Q: What are the target and the starting binder?

A: The target, a Barwin-like endoglucanase from Conidiobolus coronatus, is: MRLISLLSTLLSSNYTIAASIGELKGSQLISWLNYQNMDSNSKQSPPSCGYDYSKLDLNRVTAVEGLNKSQCGACLKVTNPTSNNEVYVLVIDMGGKGLDLSESSYTKLFNTTDQPLRAEWETVDNSFCDGILKY

The starting nanobody is: QVQLVESGGGLVQPGGSLRLSCAASGFDIDGFRMNWYRQVPGQGLEWVTSIGPFDMINYADSVKGRFTVSRDNPKSTVSLQMNSLKPEDTGVYYCMARRHPISPGQHWGQGTQVTVSS

The predicted pose of the binder on its target:
């Protein structure tokens, strides 16, 4: 008999996204990685957040230095403070210094991949990252 | 500075067990992907297993079900429990740490010999 389940469901309505993705904010020199052309050794280590690489838009992902597990799946707005160019990327992994953006996103942000450049980032609503995670 | 040191290798009969340990110093392994590789004589390195941040684990098919990797971040150690050992498991086992999800920036240990022979 699940009458208590109905009450629990009502109580759990406060629970939707409340166990929500942890927020991120930062400003630092960032780098890029070639997620699209990973070698077999790199593919052997899945992203720390547990995503399947084949189910991600690898043009729009990032790793994050010092990531907390609760921050997995955050959607980041990443801004070039000089140009005000922006990209929106999904957090999939713990990374090195600052962020490690997919090459495509880095290029859209800075128009180059020649050196690490300073970016600012913050978590935004996940709707800005719709379509990055494919079933 | 940054150093990884493997231990626990030795000679064991087929069907036996060994437990390898990798002790890290000079960095905090908490943010690193820790890996075991093995060198088969006359061949390149063979990947054995990885354990990443948040305990994401993957095994090579040849060892799955027989080997278990674990990490103890406070003690800066990674362990590889090897059960049901076979002669083809013979090799030098290396611990490797990397921070980046995709190379570069790898730190390698000097290896420990495992020999499975009757």
């Amino acid at each position: 008999m699940r009458l208590i389940s109905l009450l629990s469901t009502l109580l759990s309505s406060n629970y939707t996204i409340a166990a929500s993705i942890g927020e991120l904010k930062g400003s630092q020199l960032i780098s890029w990685l070639n997620y699209q052309n990973m070698d077999s050794n790199s593919k052997q280590s899945p992203p720390s957040c547990g995503y399947d690489y084949s189910k991600l838009d690898l043009n729009r992902v990032t790793a994050v230095e010092g990531l907390n597990k609760s921050q997995c799946g955050a959607c980041l707005k990443v801004t070039n403070p000089t140009s005000n160019n922006e990209v929106y990327v999904l957090v999939i992994d713990m990374g090195g210094k600052g962020l490690d953006l997919s090459e495509s996103s880095y290029t859209k942000l800075f128009n180059t991949t020649d050196q690490p450049l300073r970016a600012e980032w913050e978590t935004v609503d996940n709707s800005f990252c719709d379509g990055i995670l494919k079933y | 500075q940054v150093q990884l040191v493997e231990s626990g290798g030795g000679l064991v009969q087929p069907g036996g067990s060994l437990r390898l340990s990798c002790a890290a110093s000079g960095f905090d392994i908490d943010g690193f992907r820790m890996n075991w590789y093995r060198q088969v004589p006359g061949q390149g390195l063979e990947w054995v297993t990885s354990i990443g941040p948040f305990d994401m684990i993957n095994y090579a098919d040849s060892v799955k079900g027989r080997f278990t990797v674990s990490r103890d971040n406070p003690k800066s150690t990674v362990s590889l429990q090897m059960n049901s050992l076979k002669p083809e498991d013979t090799g030098v086992y290396y611990c490797m740490a990397r921070r980046h999800p995709i190379s570069p920036g790898q730190h390698w240990g000097q290896g420990t010999q495992v020999t499975v022979s009757s």

Numbering is sequential along each chain, without an antibody scheme. All structures and binding outcomes here are predicted, not measured.

Q: Where is the site?

A: It spans the target's Gln44 to Gly50, Leu67 to Cys72 and Asp93 to Gly96, plus strand residues such as Leu33 and Asp100. The binder's CDR2 meets the first two stretches, its CDR3 reaches Leu33 and Asp100, and its CDR1 Arg33 forms a salt bridge with target Asp93.

Q: What does P53V/M56F/R99V do?

A: It is predicted to impair binding severely. In CDR2, Pro53 and Met56 originally flank target Ser48, while CDR3's Arg99 lies against target Gly95 and Gly96. The variant cannot be placed reliably, so its contacts are unknown. The starting design remains the baseline.

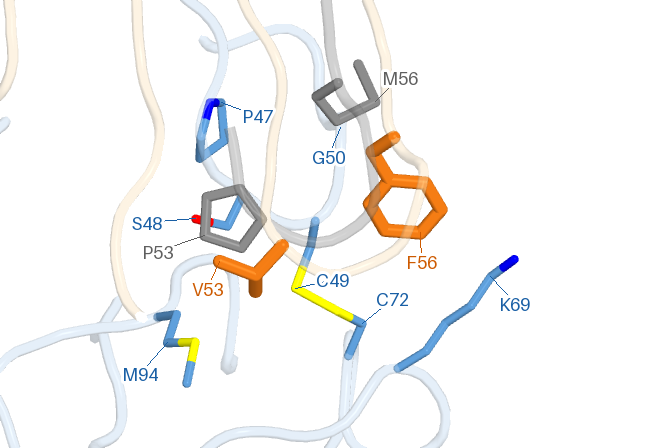
M56F and P53V near target Ser48, Gly50 and Met94, with old side chains gray, new ones orange and target residues blue. These views use one predicted model apiece and draw its polar contacts as dashes; some don't hold up in repeat predictions, and the text doesn't count them.

Q: And F54L/R98K/I102P?

A: Predicted binding is essentially unchanged, and the baseline stays. In CDR2, Leu54 keeps target Met94 but loses the phenylalanine's contacts around Lys69. In CDR3, Pro102 gives up most of the isoleucine's contacts, while Lys98 gains a hydrogen bond to target Ser42. Gains may offset losses.

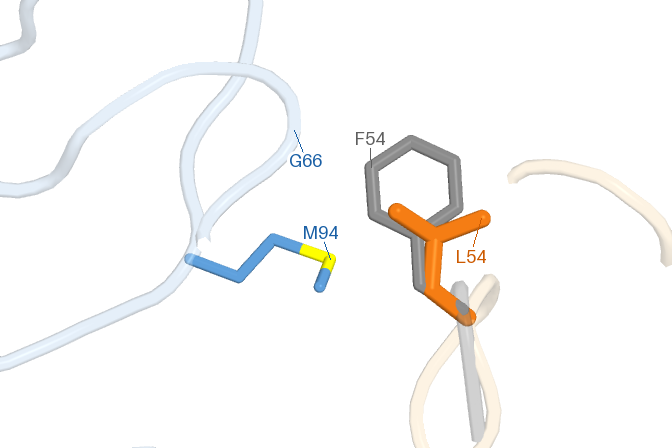
F54L beside target Gly66 and Met94, with the old binder laid onto the new pose.

Q: How does G52T/M56F/H100L fare?

A: It outperforms the baseline in silico and replaces it. In CDR2, Thr52 adds a side chain that touches target Pro46 and hydrogen-bonds to the Ser48 backbone. Phe56 covers target Cys49, Gly50 and Lys69, where methionine met Ser48 and Gly50. Leu100 trades histidine's hydrogen bond to target Asp100 for nonpolar contact with Leu33. Fuller packing may explain the gain, though no substitution is tested alone.

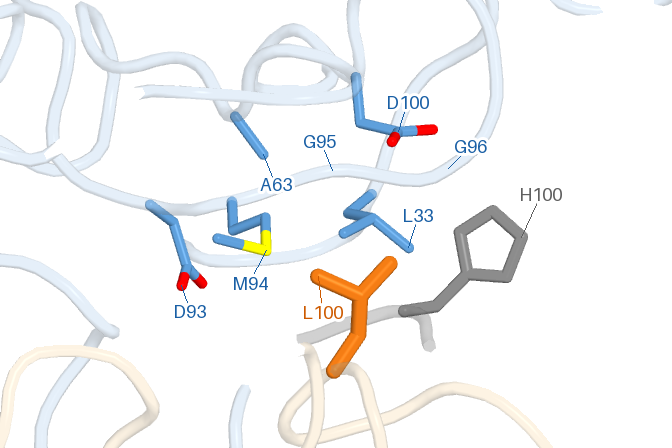
H100L among target Leu33, Asp93 and Asp100.

Q: What about F32Y/R33D/P101V?

A: This design is expected to reduce affinity and is dropped. Position 32 in CDR1 makes no lasting contact either way. Asp33 keeps a hydrogen bond to target Ser45 but loses arginine's salt bridge. CDR3's Val101 moves from target Met38 and Ser42 to Leu33, Gly95 and Asp100. The pose shifts, and binder Asn58 lets go of target Gln44 and Pro46.

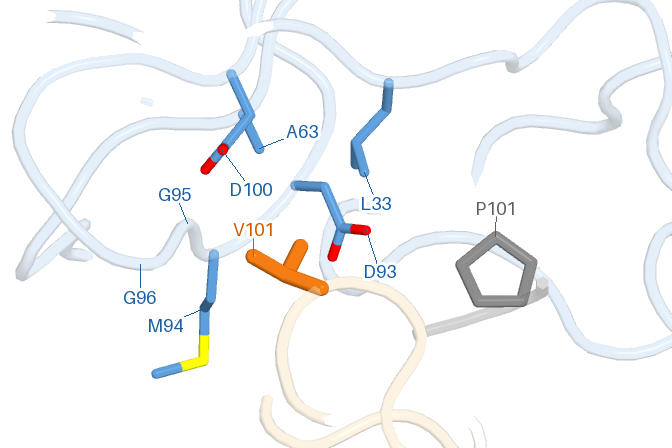
P101V near target Leu33, Gly95 and Asp100, with the old binder overlaid on the new pose.

Q: What comes of R33D/P101V/Q106F?

A: The modelled interface deteriorates sharply, so the baseline holds. Asp33 only grazes the target loop that arginine hydrogen-bonded, and the salt bridge is gone. Val101 touches just target Gly95, while CDR3's position 106 has no stable contact before or after. Little seems to replace the lost bonds.

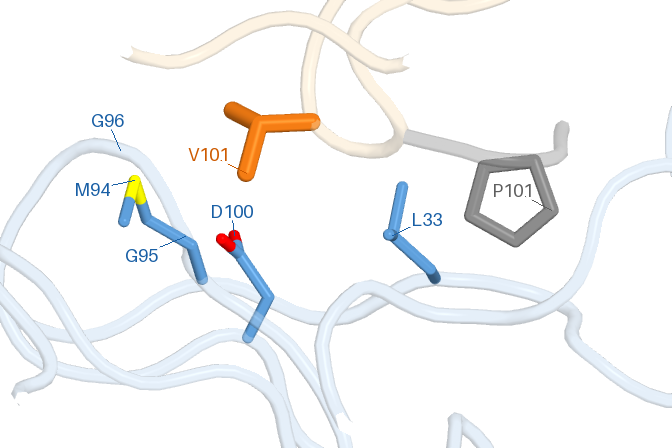
P101V near target Gly95, with the old binder overlaid on the new pose.

Q: How about P53I/L100G/I102T?

A: It underperforms in silico and is set aside. Ile53 adds target Met94 to proline's Ser48 contact, but Gly100 has no side chain to reach target Leu33. Thr102 exchanges target Leu33, Asn34 and Met38 for a hydrogen bond to Asp100. Losing CDR3's nonpolar contacts may outweigh that bond.

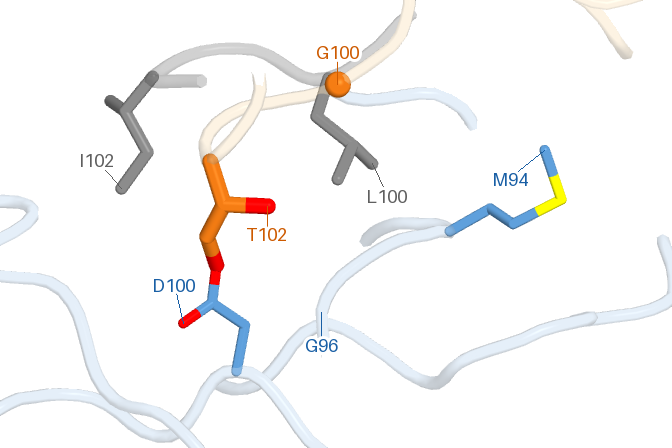
I102T and L100G near target Met94 and Asp100, with the old binder overlaid on the new pose.

Q: What happens with R33D/P53V/P101V?

A: It is predicted to improve binding and becomes the baseline. Asp33 now hydrogen-bonds to both the side chain and backbone of target Ser48, although it sits near the like-charged Asp93. Val53 switches from target Ser48 to Met94, and Val101 settles against Gly95 and Gly96. Framework Tyr37 gains a bond to the target's Asn41 backbone. R33D and P101V also appear in two losing designs, so their value seems to depend on context, perhaps on Val53 leaving Ser48 accessible.

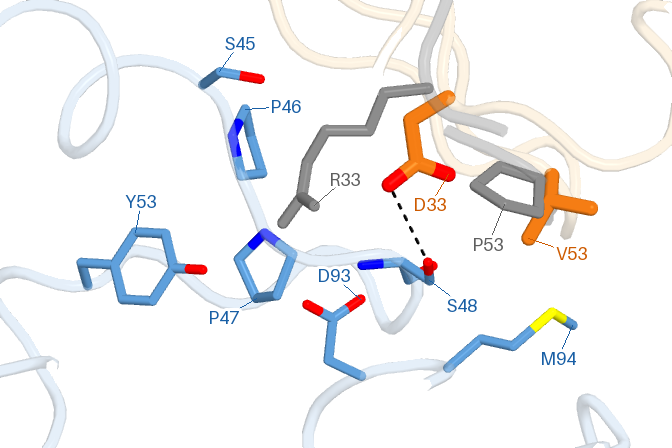
R33D and P53V near target Ser48, Asp93 and Met94.

Q: And D33A/N58F/L100F?

A: These are expected to hurt considerably and are not kept. Ala33 cannot make aspartate's bonds to target Ser48. In CDR2, Phe58 retains target Pro46 and adds Gly50, while Phe100 leaves Leu33 and Asp93 for Met94 through Gly96. The added aromatic surface apparently fails to compensate.

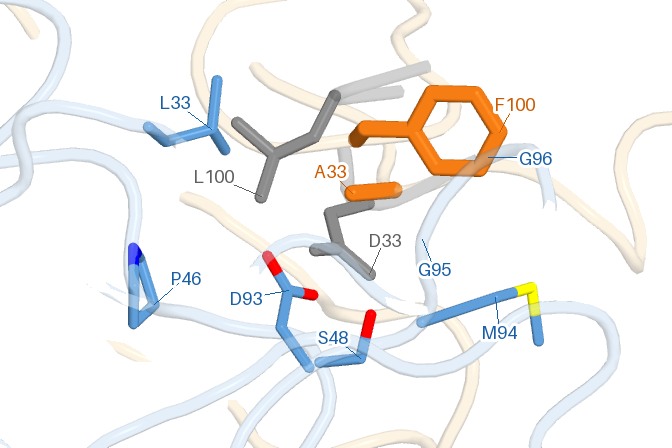
L100F and D33A near target Ser48, Asp93 and Met94.

Q: What does T52G/R98P/L100F give?

A: Predicted binding is heavily impaired, leaving the baseline in place. Gly52 forfeits threonine's bond to target Ser48, Pro98 loses arginine's faint contacts, and Phe100 holds neither of leucine's partners, target Leu33 and Asp93. Proline may also distort the base of CDR3.

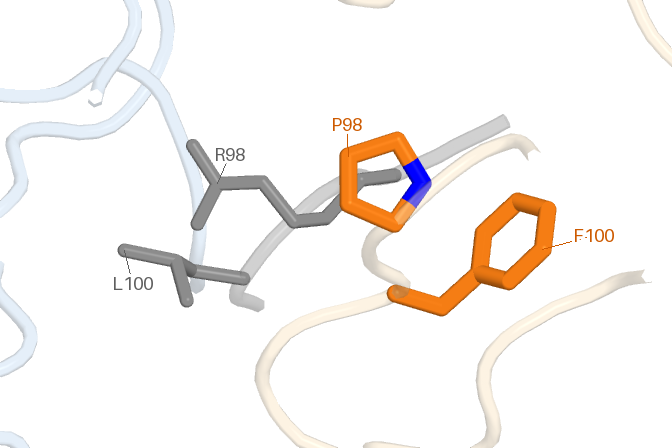
L100F and R98P, with the old binder overlaid on the new pose and no target residue close enough to draw.

Q: How does I29V/F32Y/G105I do?

A: The modelled interface improves greatly, making this the baseline. Positions 29 and 32 in CDR1 and 105 in CDR3 have no persistent target contact before or after, so direct contacts cannot explain it. Elsewhere, binder Arg98 gains a salt bridge with target Asp93, Tyr37 bonds to target Ser45, and Asn58 bonds to the target's Gly50 backbone, though some other contacts lapse. The substitutions may reposition the loops.

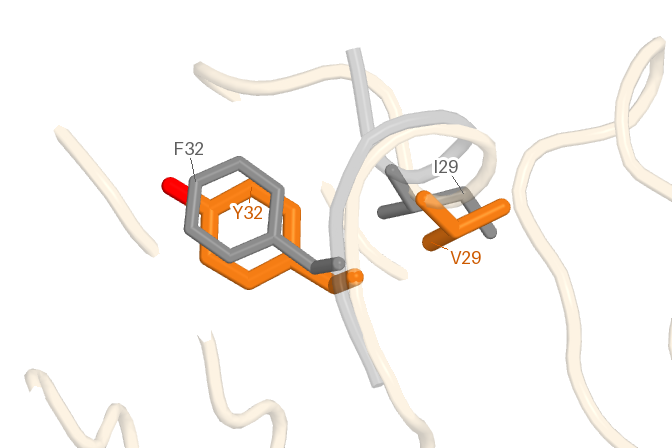
I29V and F32Y, with no target residue close enough to draw.

Q: What about F56R/L100G/I102V?

A: It is expected to reduce affinity, so the baseline stands. Arg56 bonds to the target's Cys49 backbone but loses the ring's contact with Lys69, itself positively charged. Gly100 gives up leucine's packing against target Asp93, Gly95 and Asp100. Val102 moves from target Ser31 into part of that space, and binder Arg98 loses its salt bridge.

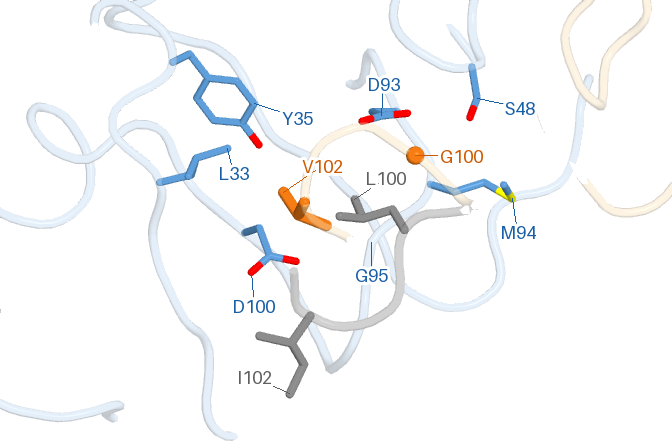
I102V and L100G near target Leu33, Asp93 and Asp100, with the old binder overlaid on the new pose.

Q: And F56A/V101P/I102Y?

A: This design underperforms badly in silico and is discarded. Ala56 is too short to cover the target's Cys49, Gly50 and Lys69 as phenylalanine does. Pro101, which has no backbone NH, loses valine's backbone bond to target Gly96. Tyr102 leaves target Ser31 for Leu33, Met38 and Ser42, apparently too little recompense.

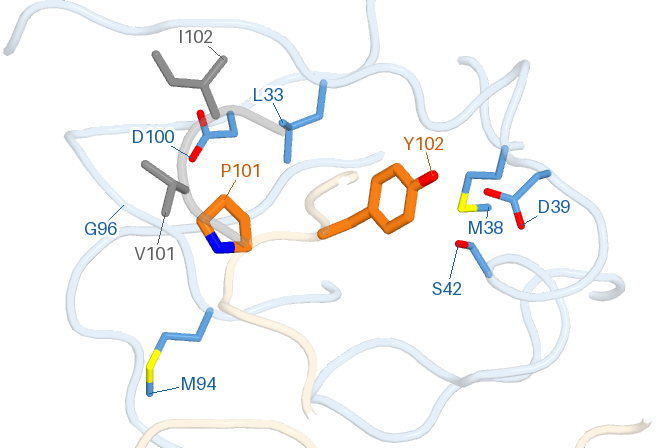
I102Y and V101P near target Leu33, Met38 and Gly96, with the old binder overlaid on the new pose.

Q: What follows from R98Q/L100G/I102T?

A: The substitutions are expected to hurt and are not carried forward. Neutral Gln98 exchanges the salt bridge with target Asp93 for a hydrogen bond to Ser45. Gly100 again leaves only glancing contacts, while Thr102 moves from target Ser31 to bond with Asp100. The pose shifts, and binder Tyr37 and Trp47 lose hydrogen bonds.

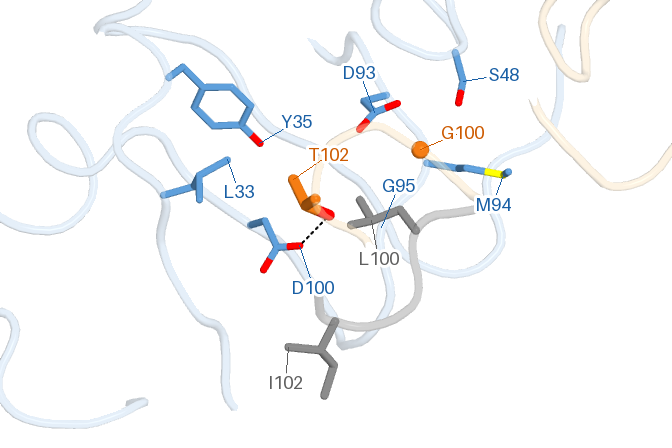
I102T and L100G near target Tyr35, Asp93 and Asp100, with the old binder overlaid on the new pose.

Q: How does D33E/F54Y/L100Q fare?

A: It is predicted to impair binding drastically, and the baseline is retained. No dependable docking emerges, so explanations are tentative. Glutamate lengthens the acid at target Ser48, tyrosine adds a hydroxyl to the ring nestled between target Leu67 and Met94, and glutamine makes the contact beside target Gly95 polar.

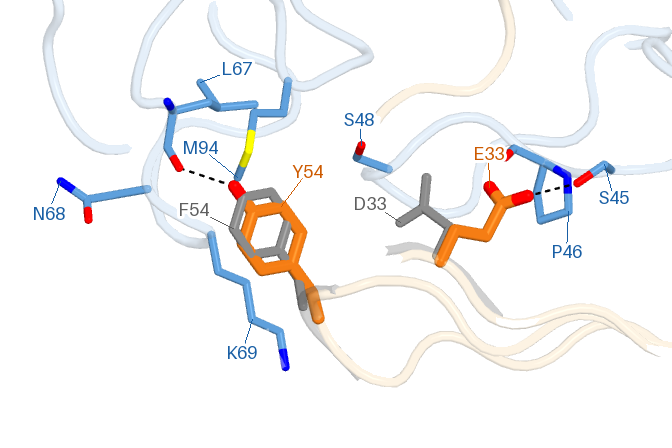
F54Y and D33E near target Ser48, Leu67 and Lys69.

Q: And D33G/F56L/S103R?

A: The modelled interface deteriorates markedly, and the baseline stays. Gly33 loses the bond to target Ser48. Leu56 keeps target Cys49 and Lys69 but not Gly50, and CDR3's Arg103 loses serine's slight touch on target Leu33. Framework Trp47 also slips off target Ser45 and Pro46.

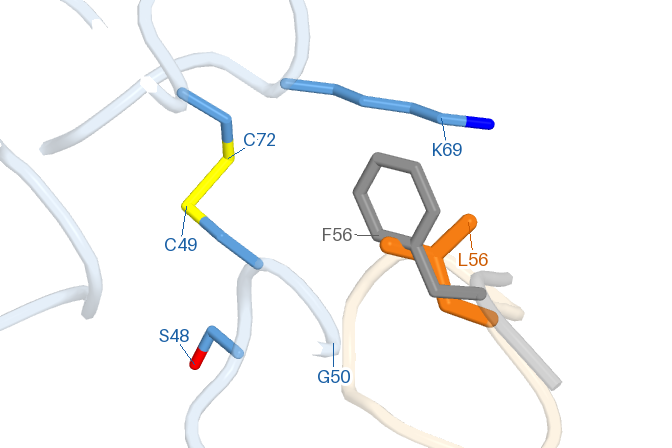
F56L beside target Cys49, Gly50 and Lys69.

Q: Which design is best overall?

A: The one combining G52T/M56F/H100L, R33D/P53V/P101V and I29V/F32Y/G105I. It far outperforms the start in silico, with a confidently predicted interface.

Its sequence is: QVQLVESGGGLVQPGGSLRLSCAASGFDVDGYDMNWYRQVPGQGLEWVTSITVFDFINYADSVKGRFTVSRDNPKSTVSLQMNSLKPEDTGVYYCMARRLVISPIQHWGQGTQVTVSS

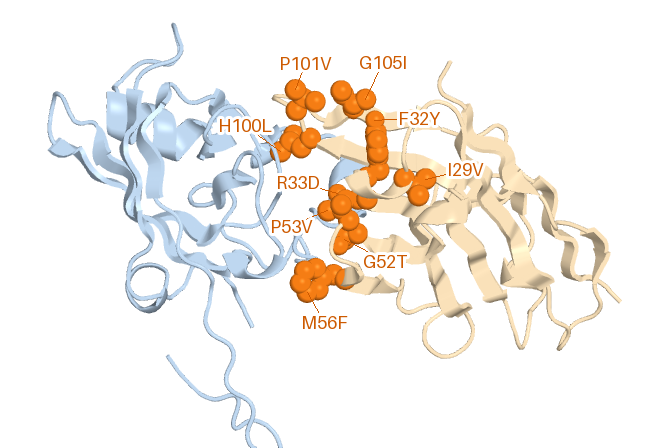
The final complex, with the target pale blue, the binder pale orange and side chains that differ from the start as orange spheres.

Q: What does this target want from a binder?

A: The predictions favor short hydrogen-bonding side chains, binder Asp33 and Thr52, at target Ser48, with Val53 against target Met94. They favor the aromatic Phe54 and Phe56 around target Lys69, although one design tolerates Leu54. In CDR3, they favor a positive Arg98 facing target Asp93, a medium-sized nonpolar Leu100, and Val101 with its backbone bonded to target Gly96. Binder Tyr37, Trp47 and Asn58 support the edge along target Asn41 to Gly50, and the noncontacting Val29, Tyr32 and Ile105 are worth keeping together.

Since substitutions always come in groups, the warnings are inferences: avoid removing or lengthening Asp33 once it engages target Ser48, shrinking or charging Phe56, neutralizing Arg98, or replacing Leu100 with glycine, phenylalanine or glutamine.